Client: The target is ABC-three component system middle component 6 from Acinetobacter: MLILTERNPDNSLYYLGSRVITFFYENNQEFYITELYSLISQEINLPFHRFILTLDWLFMLGIISDSHSGKVSLCI

The starting antibody Fv, numbered sequentially along each chain, is: VH: EVQLVESGGGLVQPKGSLKLSCAASGFTFSNFAMNWVRQAPGKGLEWVARIQDEIDNYVTYYADSVKDRFTISRDDSQSMLYLQMNNLKTEDTAMYYCVRSSVTYWGQGTSVTVSS VL: DIQMTQSPASLSASVGETVTITCRASGNIYIEVAWFQQKQGKSPQLLVYNANFLGDGVPSRFSGSGSGTQYSLKINSLQPEDFGSYYCQHDGDDSLTFGGGTKLEIK

Here is the predicted structure of the unmutated complex.
Amino acid sequence: MLILTERNPDNSLYYLGSRVITFFYENNQEFYITELYSLISQEINLPFHRFILTLDWLFMLGIISDSHSGKVSLCI
Amino acid sequence: EVQLVESGGGLVQPKGSLKLSCAASGFTFSNFAMNWVRQAPGKGLEWVARIQDEIDNYVTYYADSVKDRFTISRDDSQSMLYLQMNNLKTEDTAMYYCVRSSVTYWGQGTSVTVSS
Amino acid sequence: DIQMTQSPASLSASVGETVTITCRASGNIYIEVAWFQQKQGKSPQLLVYNANFLGDGVPSRFSGSGSGTQYSLKINSLQPEDFGSYYCQHDGDDSLTFGGGTKLEIK
């Protein structure tokens, strides 16, 4: 059983990342960054700077990608 | 539908105490930071206090004007927000609103009058 | 702390006119801006969130814009029900900050 600490910044980032991934999976489309932020912020309290860090992390892991139109989507 | 319903307002003497409540429904309460905002008669909006959600460890913040006199708290199991107001002053007279953060929703307000 | 400076403080206009209300933040607020309408004796009601997204059921004659430190609410073709007070709001990490309000009155 994995034990996670409540004060670990990585735990917060993992949580937010999982919510972003779940949102993409459930909606099955691409979004502009501000559009994505506005939709997810309706479901959870999400400061914009934390959202950007979460996206940067998901990009680095190759979980999401961008297009030259300025949208983001899941990589399969 | 998001609903926030405040209660517990009333008339109270200076240096008295009052506890406000807010019942929330229509959303996952534990996912949102919650606030109290007040509006004195004929005046603009003034933020009073904030309590974060569980992921941010329920950290609290207060406006300087109410610090050490007011205490914000929440009960996620009952979807309730509270404001304990102690050592009340006449300048605390206002309509008090329960306000959700992120995409902001407002309750209808509860009136507090501090008068001798 | 971020401070929000809203202008104008009051505005007179006729039905059918277009008006614009502005808020300037003391620092970059990264689209974390909402606009509210408050009618006399009522609580504030959401119009626009995250700078330019309309709240549910808000008429399309309302629009928000801006970036960085300057944001605007535009009301096209004013209707009788649009008269009242308007507030901008920044939702920061630890607090909410409000503009001073704009009272929109019928001319």

Where do they meet?

Consultant: The site centers on the target's Ile44–Pro47 loop, flanked by helical residues from Thr34 to Glu43 and Phe48 to Arg50, with Ser12, Tyr15 and Arg19 nearby. All structures and outcomes here are computed, with no binding measurements behind them.

Client: With the start as the reference, what does heavy-chain A33R/I55W do?

Consultant: It is predicted to destabilize the complex. Originally, Ala33 in CDR-H1 grazes target Asn45, and Ile55 in CDR-H2 rests against target Tyr15. Both replacements add bulk, but the variant has no reliable pose to show a cause.

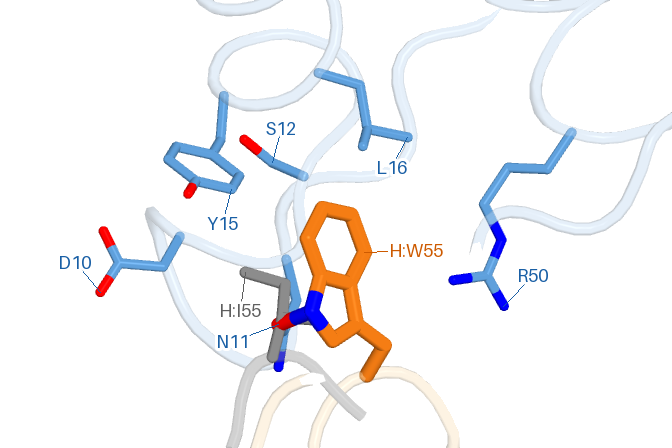
Heavy-chain I55W near target Ser12 and Tyr15, with the old side chain gray, the new orange and the target blue. In every panel, a dashed line is a polar contact in that particular model; the discussion ignores those that don't recur across predictions.

Client: And light-chain I31G/N50R?

Consultant: Computed binding goes down. Ile31 in CDR-L1 covers target Thr34 and Phe48, while Asn50 in CDR-L2 hydrogen-bonds to target Ser38 and Ser41. Glycine removes hydrophobic surface and arginine may be too long, though the new pose is uncertain.

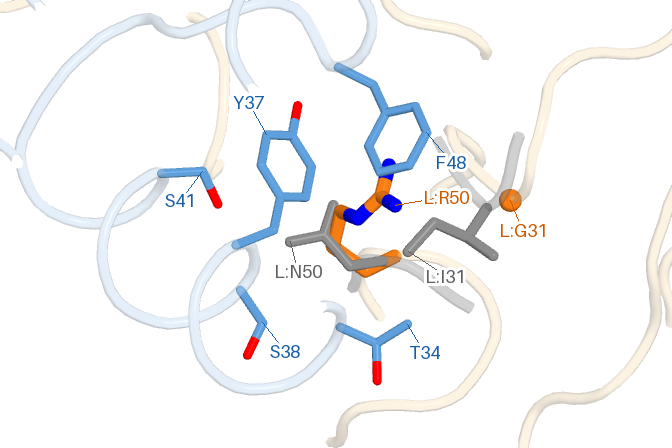
Light-chain I31G/N50R with target Thr34, Ser38, Ser41 and Phe48.

Client: Heavy-chain N31D alone?

Consultant: Predicted affinity is lower. Asn31 in CDR-H1 hydrogen-bonds to the backbone of target Glu43. Aspartate cannot donate that bond, which may matter in this reference, but its placement is unresolved.

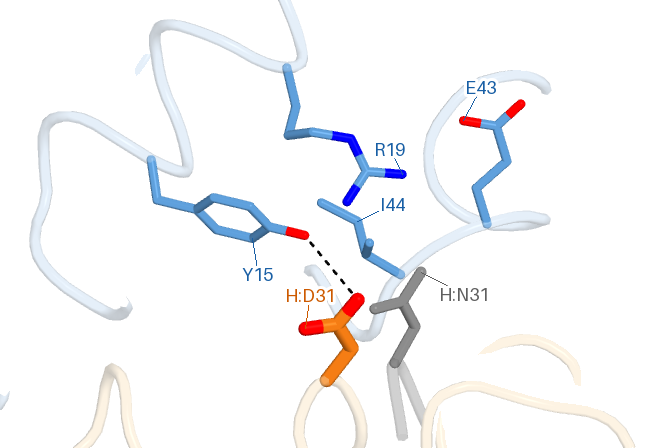
Heavy-chain N31D with target Tyr15, Arg19 and Glu43.

Client: What about heavy-chain F32Y/R100K?

Consultant: A predicted loss. Phe32 in CDR-H1 lies across target Gln42, Glu43 and Ile44, and Arg100 in CDR-H3 brushes target Gln42. Without a dependable pose, neither the added hydroxyl nor the lysine can be singled out.

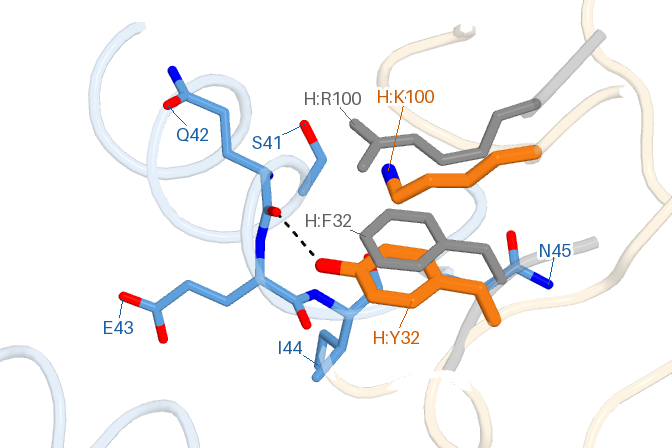
Heavy-chain F32Y/R100K with target Gln42, Glu43 and Ile44.

Client: Heavy-chain R50Y/R100I with light-chain I31K?

Consultant: Computed binding drops. Heavy-chain Arg50, in CDR-H2, and Arg100 have only marginal contacts, whereas light-chain lysine brings charge to a position facing target Phe48. That may be costly, but the modelled arrangement is unreliable.

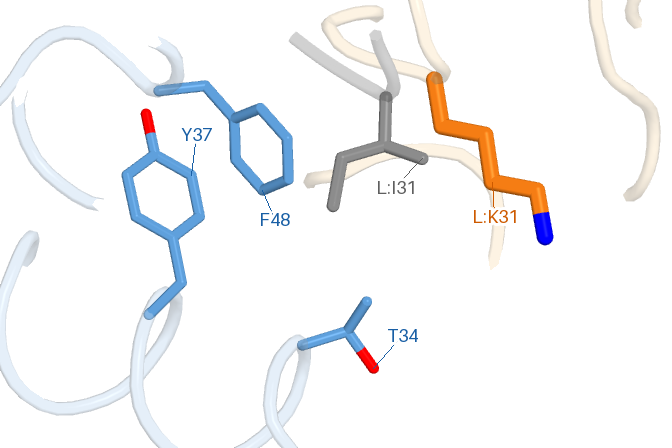
Light-chain I31K, overlaid on the earlier pose, with target Thr34, Tyr37 and Phe48.

Client: Heavy-chain A33P with light-chain Y49R?

Consultant: Predicted affinity is essentially unchanged, so the reference stays. Proline fits more closely against target Asn45. Light-chain framework position 49 trades a hydrogen bond to target Gln42 for one to the Ser38 backbone. Heavy-chain Asn31 loses its bond to target Glu43, so the changes may cancel.

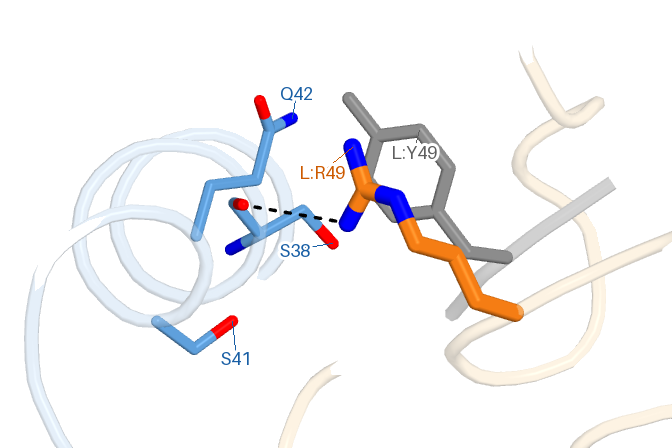
Light-chain Y49R with target Ser38, Ser41 and Gln42.

Client: Heavy-chain F32L/S102L?

Consultant: Computed binding holds level, and neither is kept. Leu32 shifts contact from target Gln42 toward Asn45. In CDR-H3, Leu102 meets target Asn45 and Leu46, which serine only skims. The added hydrophobic contact brings no evident advantage.

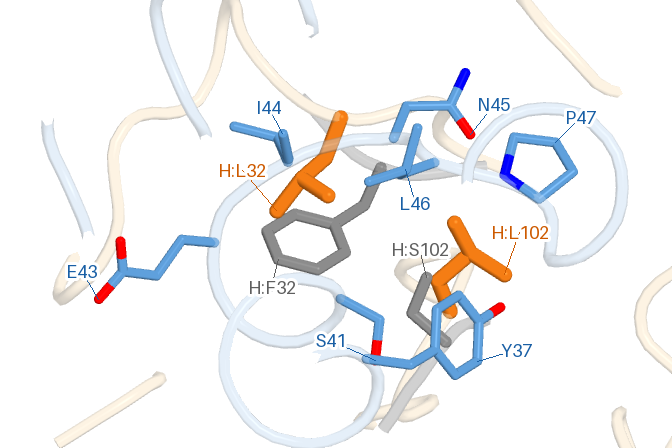
Heavy-chain F32L/S102L with target Glu43 through Pro47.

Client: Heavy-chain N57Y with light-chain Y30F?

Consultant: There is no real predicted change, and the start remains the reference. Tyr57 in CDR-H2 reaches target Asn8, where asparagine has no lasting partner. Phe30 in CDR-L1 still meets target Phe48, suggesting that the tyrosine hydroxyl is dispensable.

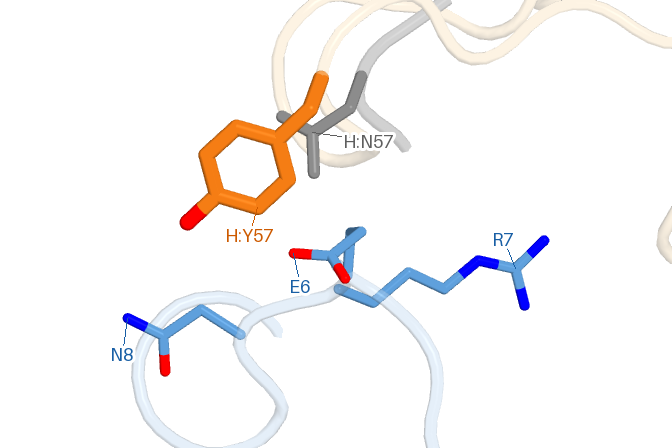
Heavy-chain N57Y with target Glu6, Arg7 and Asn8.

Client: How does heavy-chain D53Y/S101P fare?

Consultant: It gives a large predicted gain and becomes the reference. Both original residues hardly reach target Asn45. Now Tyr53 in CDR-H2 covers target Ile44 and Asn45 and hydrogen-bonds to the Asn45 backbone, while Pro101 in CDR-H3 presses against that same asparagine. Enclosing the loop probably helps, though this round cannot divide the credit.

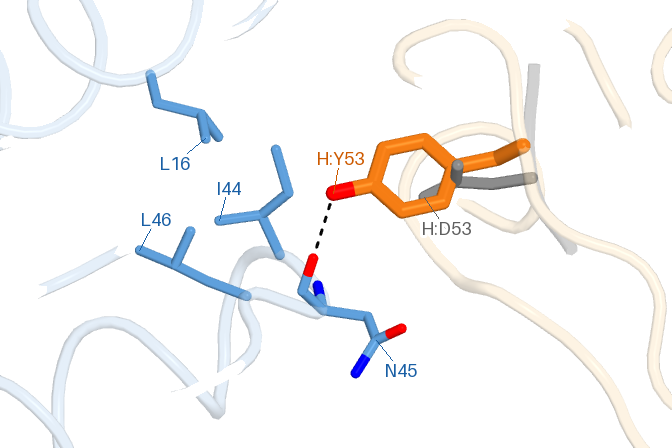
Heavy-chain D53Y with target Ile44, Asn45 and Leu46.

Client: Heavy-chain A33R on that background?

Consultant: It is predicted to stabilize the complex and is carried forward. Unlike alanine, arginine is long enough to hydrogen-bond to target Asn45 and lie against Pro47. That apparently outweighs the loss of heavy-chain Arg50's bond to target Asn45 and some Tyr53 packing. The first round's loss may therefore reflect the background or the accompanying replacement.

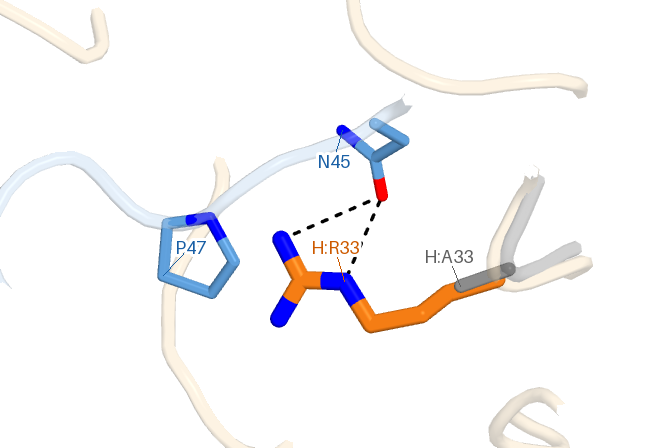
Heavy-chain A33R with target Asn45 and Pro47.

Client: Heavy-chain F32L/I55R with light-chain Y49G?

Consultant: Computed binding falls sharply, and no trustworthy pose emerges. Heavy-chain Phe32 loses its ring beside target Ile44, position 55 gains charge beside target Tyr15, and light-chain Tyr49 loses its side chain near target Ser38. F32L is tolerated in an earlier combination, so the other replacements are plausible suspects.

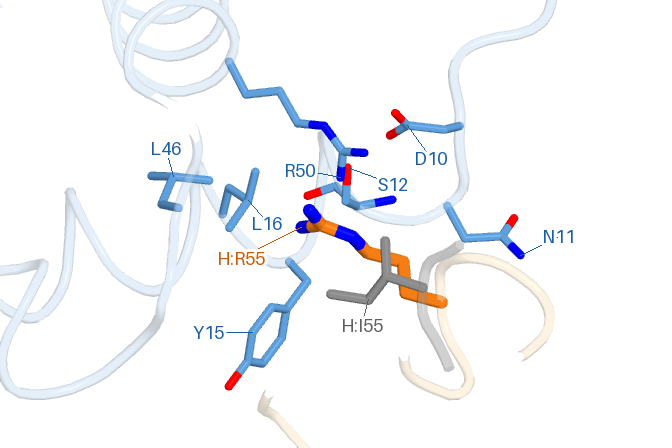
Heavy-chain I55R, overlaid on the earlier pose, with target Ser12, Tyr15 and Arg50.

Client: Heavy-chain N31D/I55W with light-chain Y30I?

Consultant: Predicted affinity is higher, making this the reference. Asp31 gives up the bond to target Glu43 but forms a salt bridge with Arg19 and keeps a hydrogen bond to Tyr15. Trp55 retains contact with target Ser12 and Tyr15, as light-chain Ile30 does with Phe48. The salt bridge is an attractive explanation, but N31D alone is a predicted loss in the starting design, so context seems important.

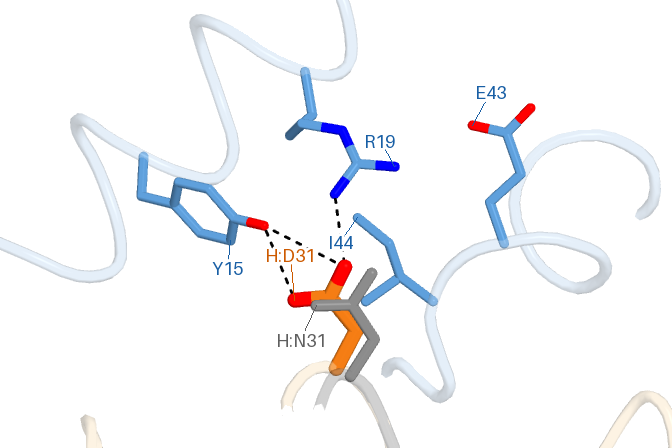
Heavy-chain N31D with target Tyr15, Arg19 and Glu43.

Client: And reverting with heavy-chain Y53D?

Consultant: That is predicted to destabilize the complex severely, leaving no credible pose. Short, charged aspartate probably cannot reproduce tyrosine's packing and backbone hydrogen bond at target Asn45. This single replacement isolates the value of Tyr53.

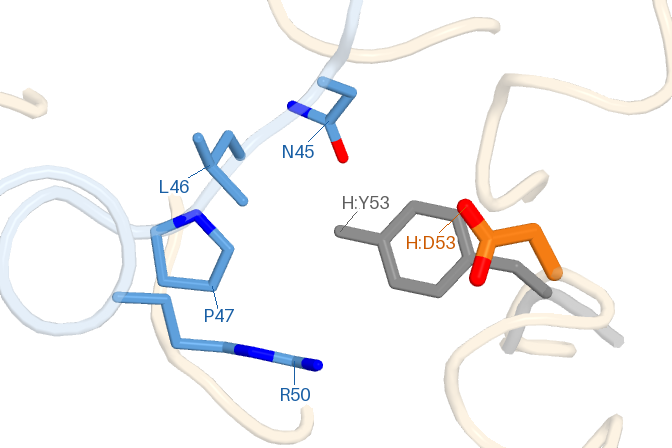
Heavy-chain Y53D, overlaid on the earlier pose, with target Asn45 through Pro47 and Arg50.

Client: Heavy-chain D31Y/F32S with light-chain F53Y?

Consultant: Computed binding goes down. Tyr31 still contacts target Tyr15 but forfeits the Arg19 salt bridge, and little Ser32 no longer covers target Glu43 and Ile44. Light-chain position 53, in CDR-L2, stays against target Ser38, so the heavy-chain replacements look likelier to be responsible.

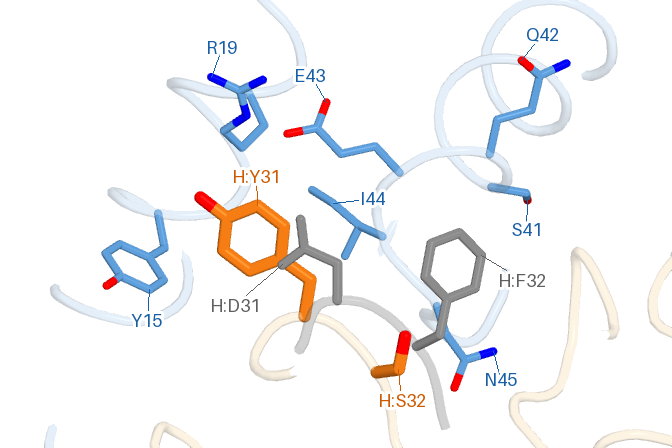
Heavy-chain D31Y/F32S with target Tyr15, Arg19 and Ile44.

Client: Heavy-chain P101Y/S102N with light-chain F53L?

Consultant: The predicted loss is large. Tyr101 gains a backbone hydrogen bond to target Asn45 but loses proline's packing, and Asn102 loses the backbone bond serine makes there. Light-chain Leu53 scarcely reaches target Ser38. Larger residues may distort CDR-H3, though none is tested separately.

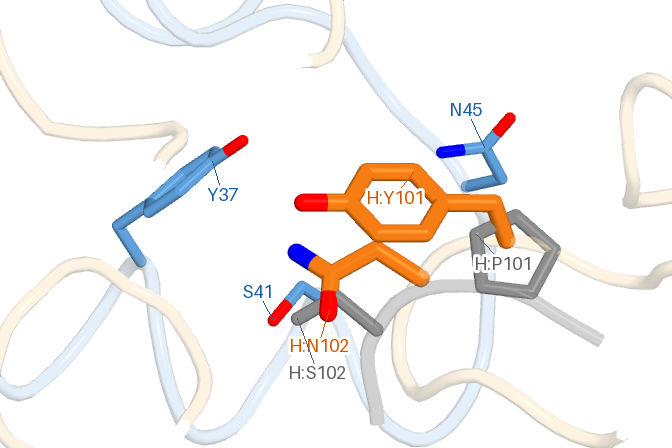
Heavy-chain P101Y/S102N with target Tyr37, Ser41 and Asn45.

Client: Heavy-chain Y53V/V103T with light-chain E32D?

Consultant: Predicted affinity is lower. Val53 loses touch with the target, and Thr103 in CDR-H3 keeps contact with target Gln42 but loses valine's backbone bond to Ser41. In CDR-L1, the shorter Asp32 bonds to target Tyr37 instead of the Phe48 backbone. Losing heavy-chain Tyr53 probably contributes.

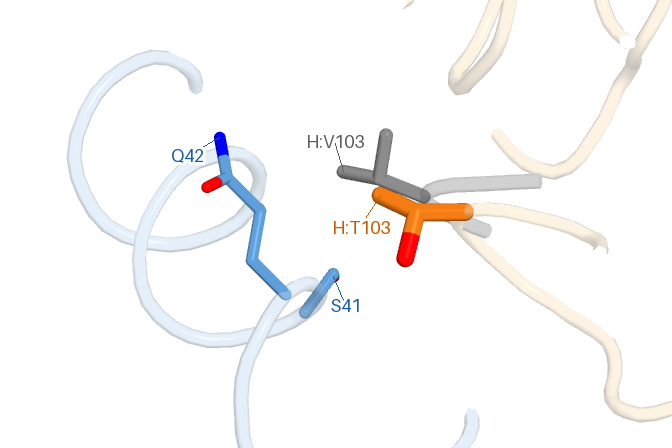
Heavy-chain V103T with target Ser41 and Gln42.

Client: Which design comes out best?

Consultant: The one with heavy-chain N31D/A33R/D53Y/I55W/S101P and light-chain Y30I. It has a confidently modelled interface and far higher predicted affinity than the start: VH: EVQLVESGGGLVQPKGSLKLSCAASGFTFSDFRMNWVRQAPGKGLEWVARIQYEWDNYVTYYADSVKDRFTISRDDSQSMLYLQMNNLKTEDTAMYYCVRPSVTYWGQGTSVTVSS VL: DIQMTQSPASLSASVGETVTITCRASGNIIIEVAWFQQKQGKSPQLLVYNANFLGDGVPSRFSGSGSGTQYSLKINSLQPEDFGSYYCQHDGDDSLTFGGGTKLEIK

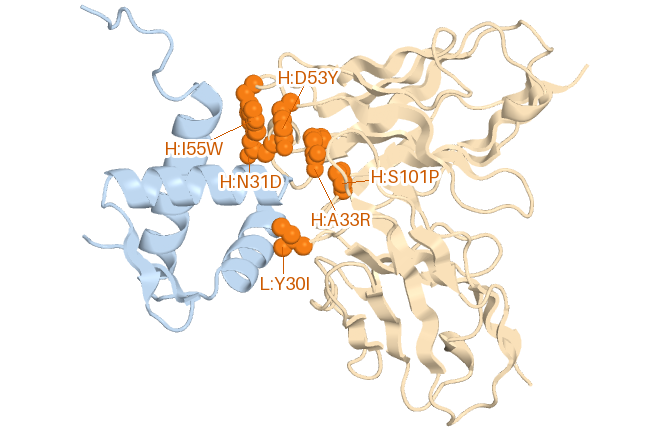
The final complex, with the target pale blue, the binder pale orange and side chains that differ from the start as orange spheres.

Client: What does this target want from a binder?

Consultant: The predictions favor surrounding target Asn45 with packing and hydrogen bonds. Heavy-chain Tyr53 and Arg33 have the clearest support, alongside compact Pro101 and Ser102. In that setting, they favor an acid at heavy-chain 31 facing target Arg19, and hydrophobic side chains at 32 and 55 against target Ile44 and Tyr15.

The favored light chain offers nonpolar residues at 30 and 31 to target Phe48, Glu32 to its backbone, and Asn50 to target Ser38 and Ser41.

The predictions argue most directly against shrinking heavy-chain Tyr53. More tentatively, since these replacements come in groups, they disfavor enlarging heavy-chain 101 and 102 together, stripping away packing side chains, and placing positive charge at light-chain 31 or heavy-chain 55.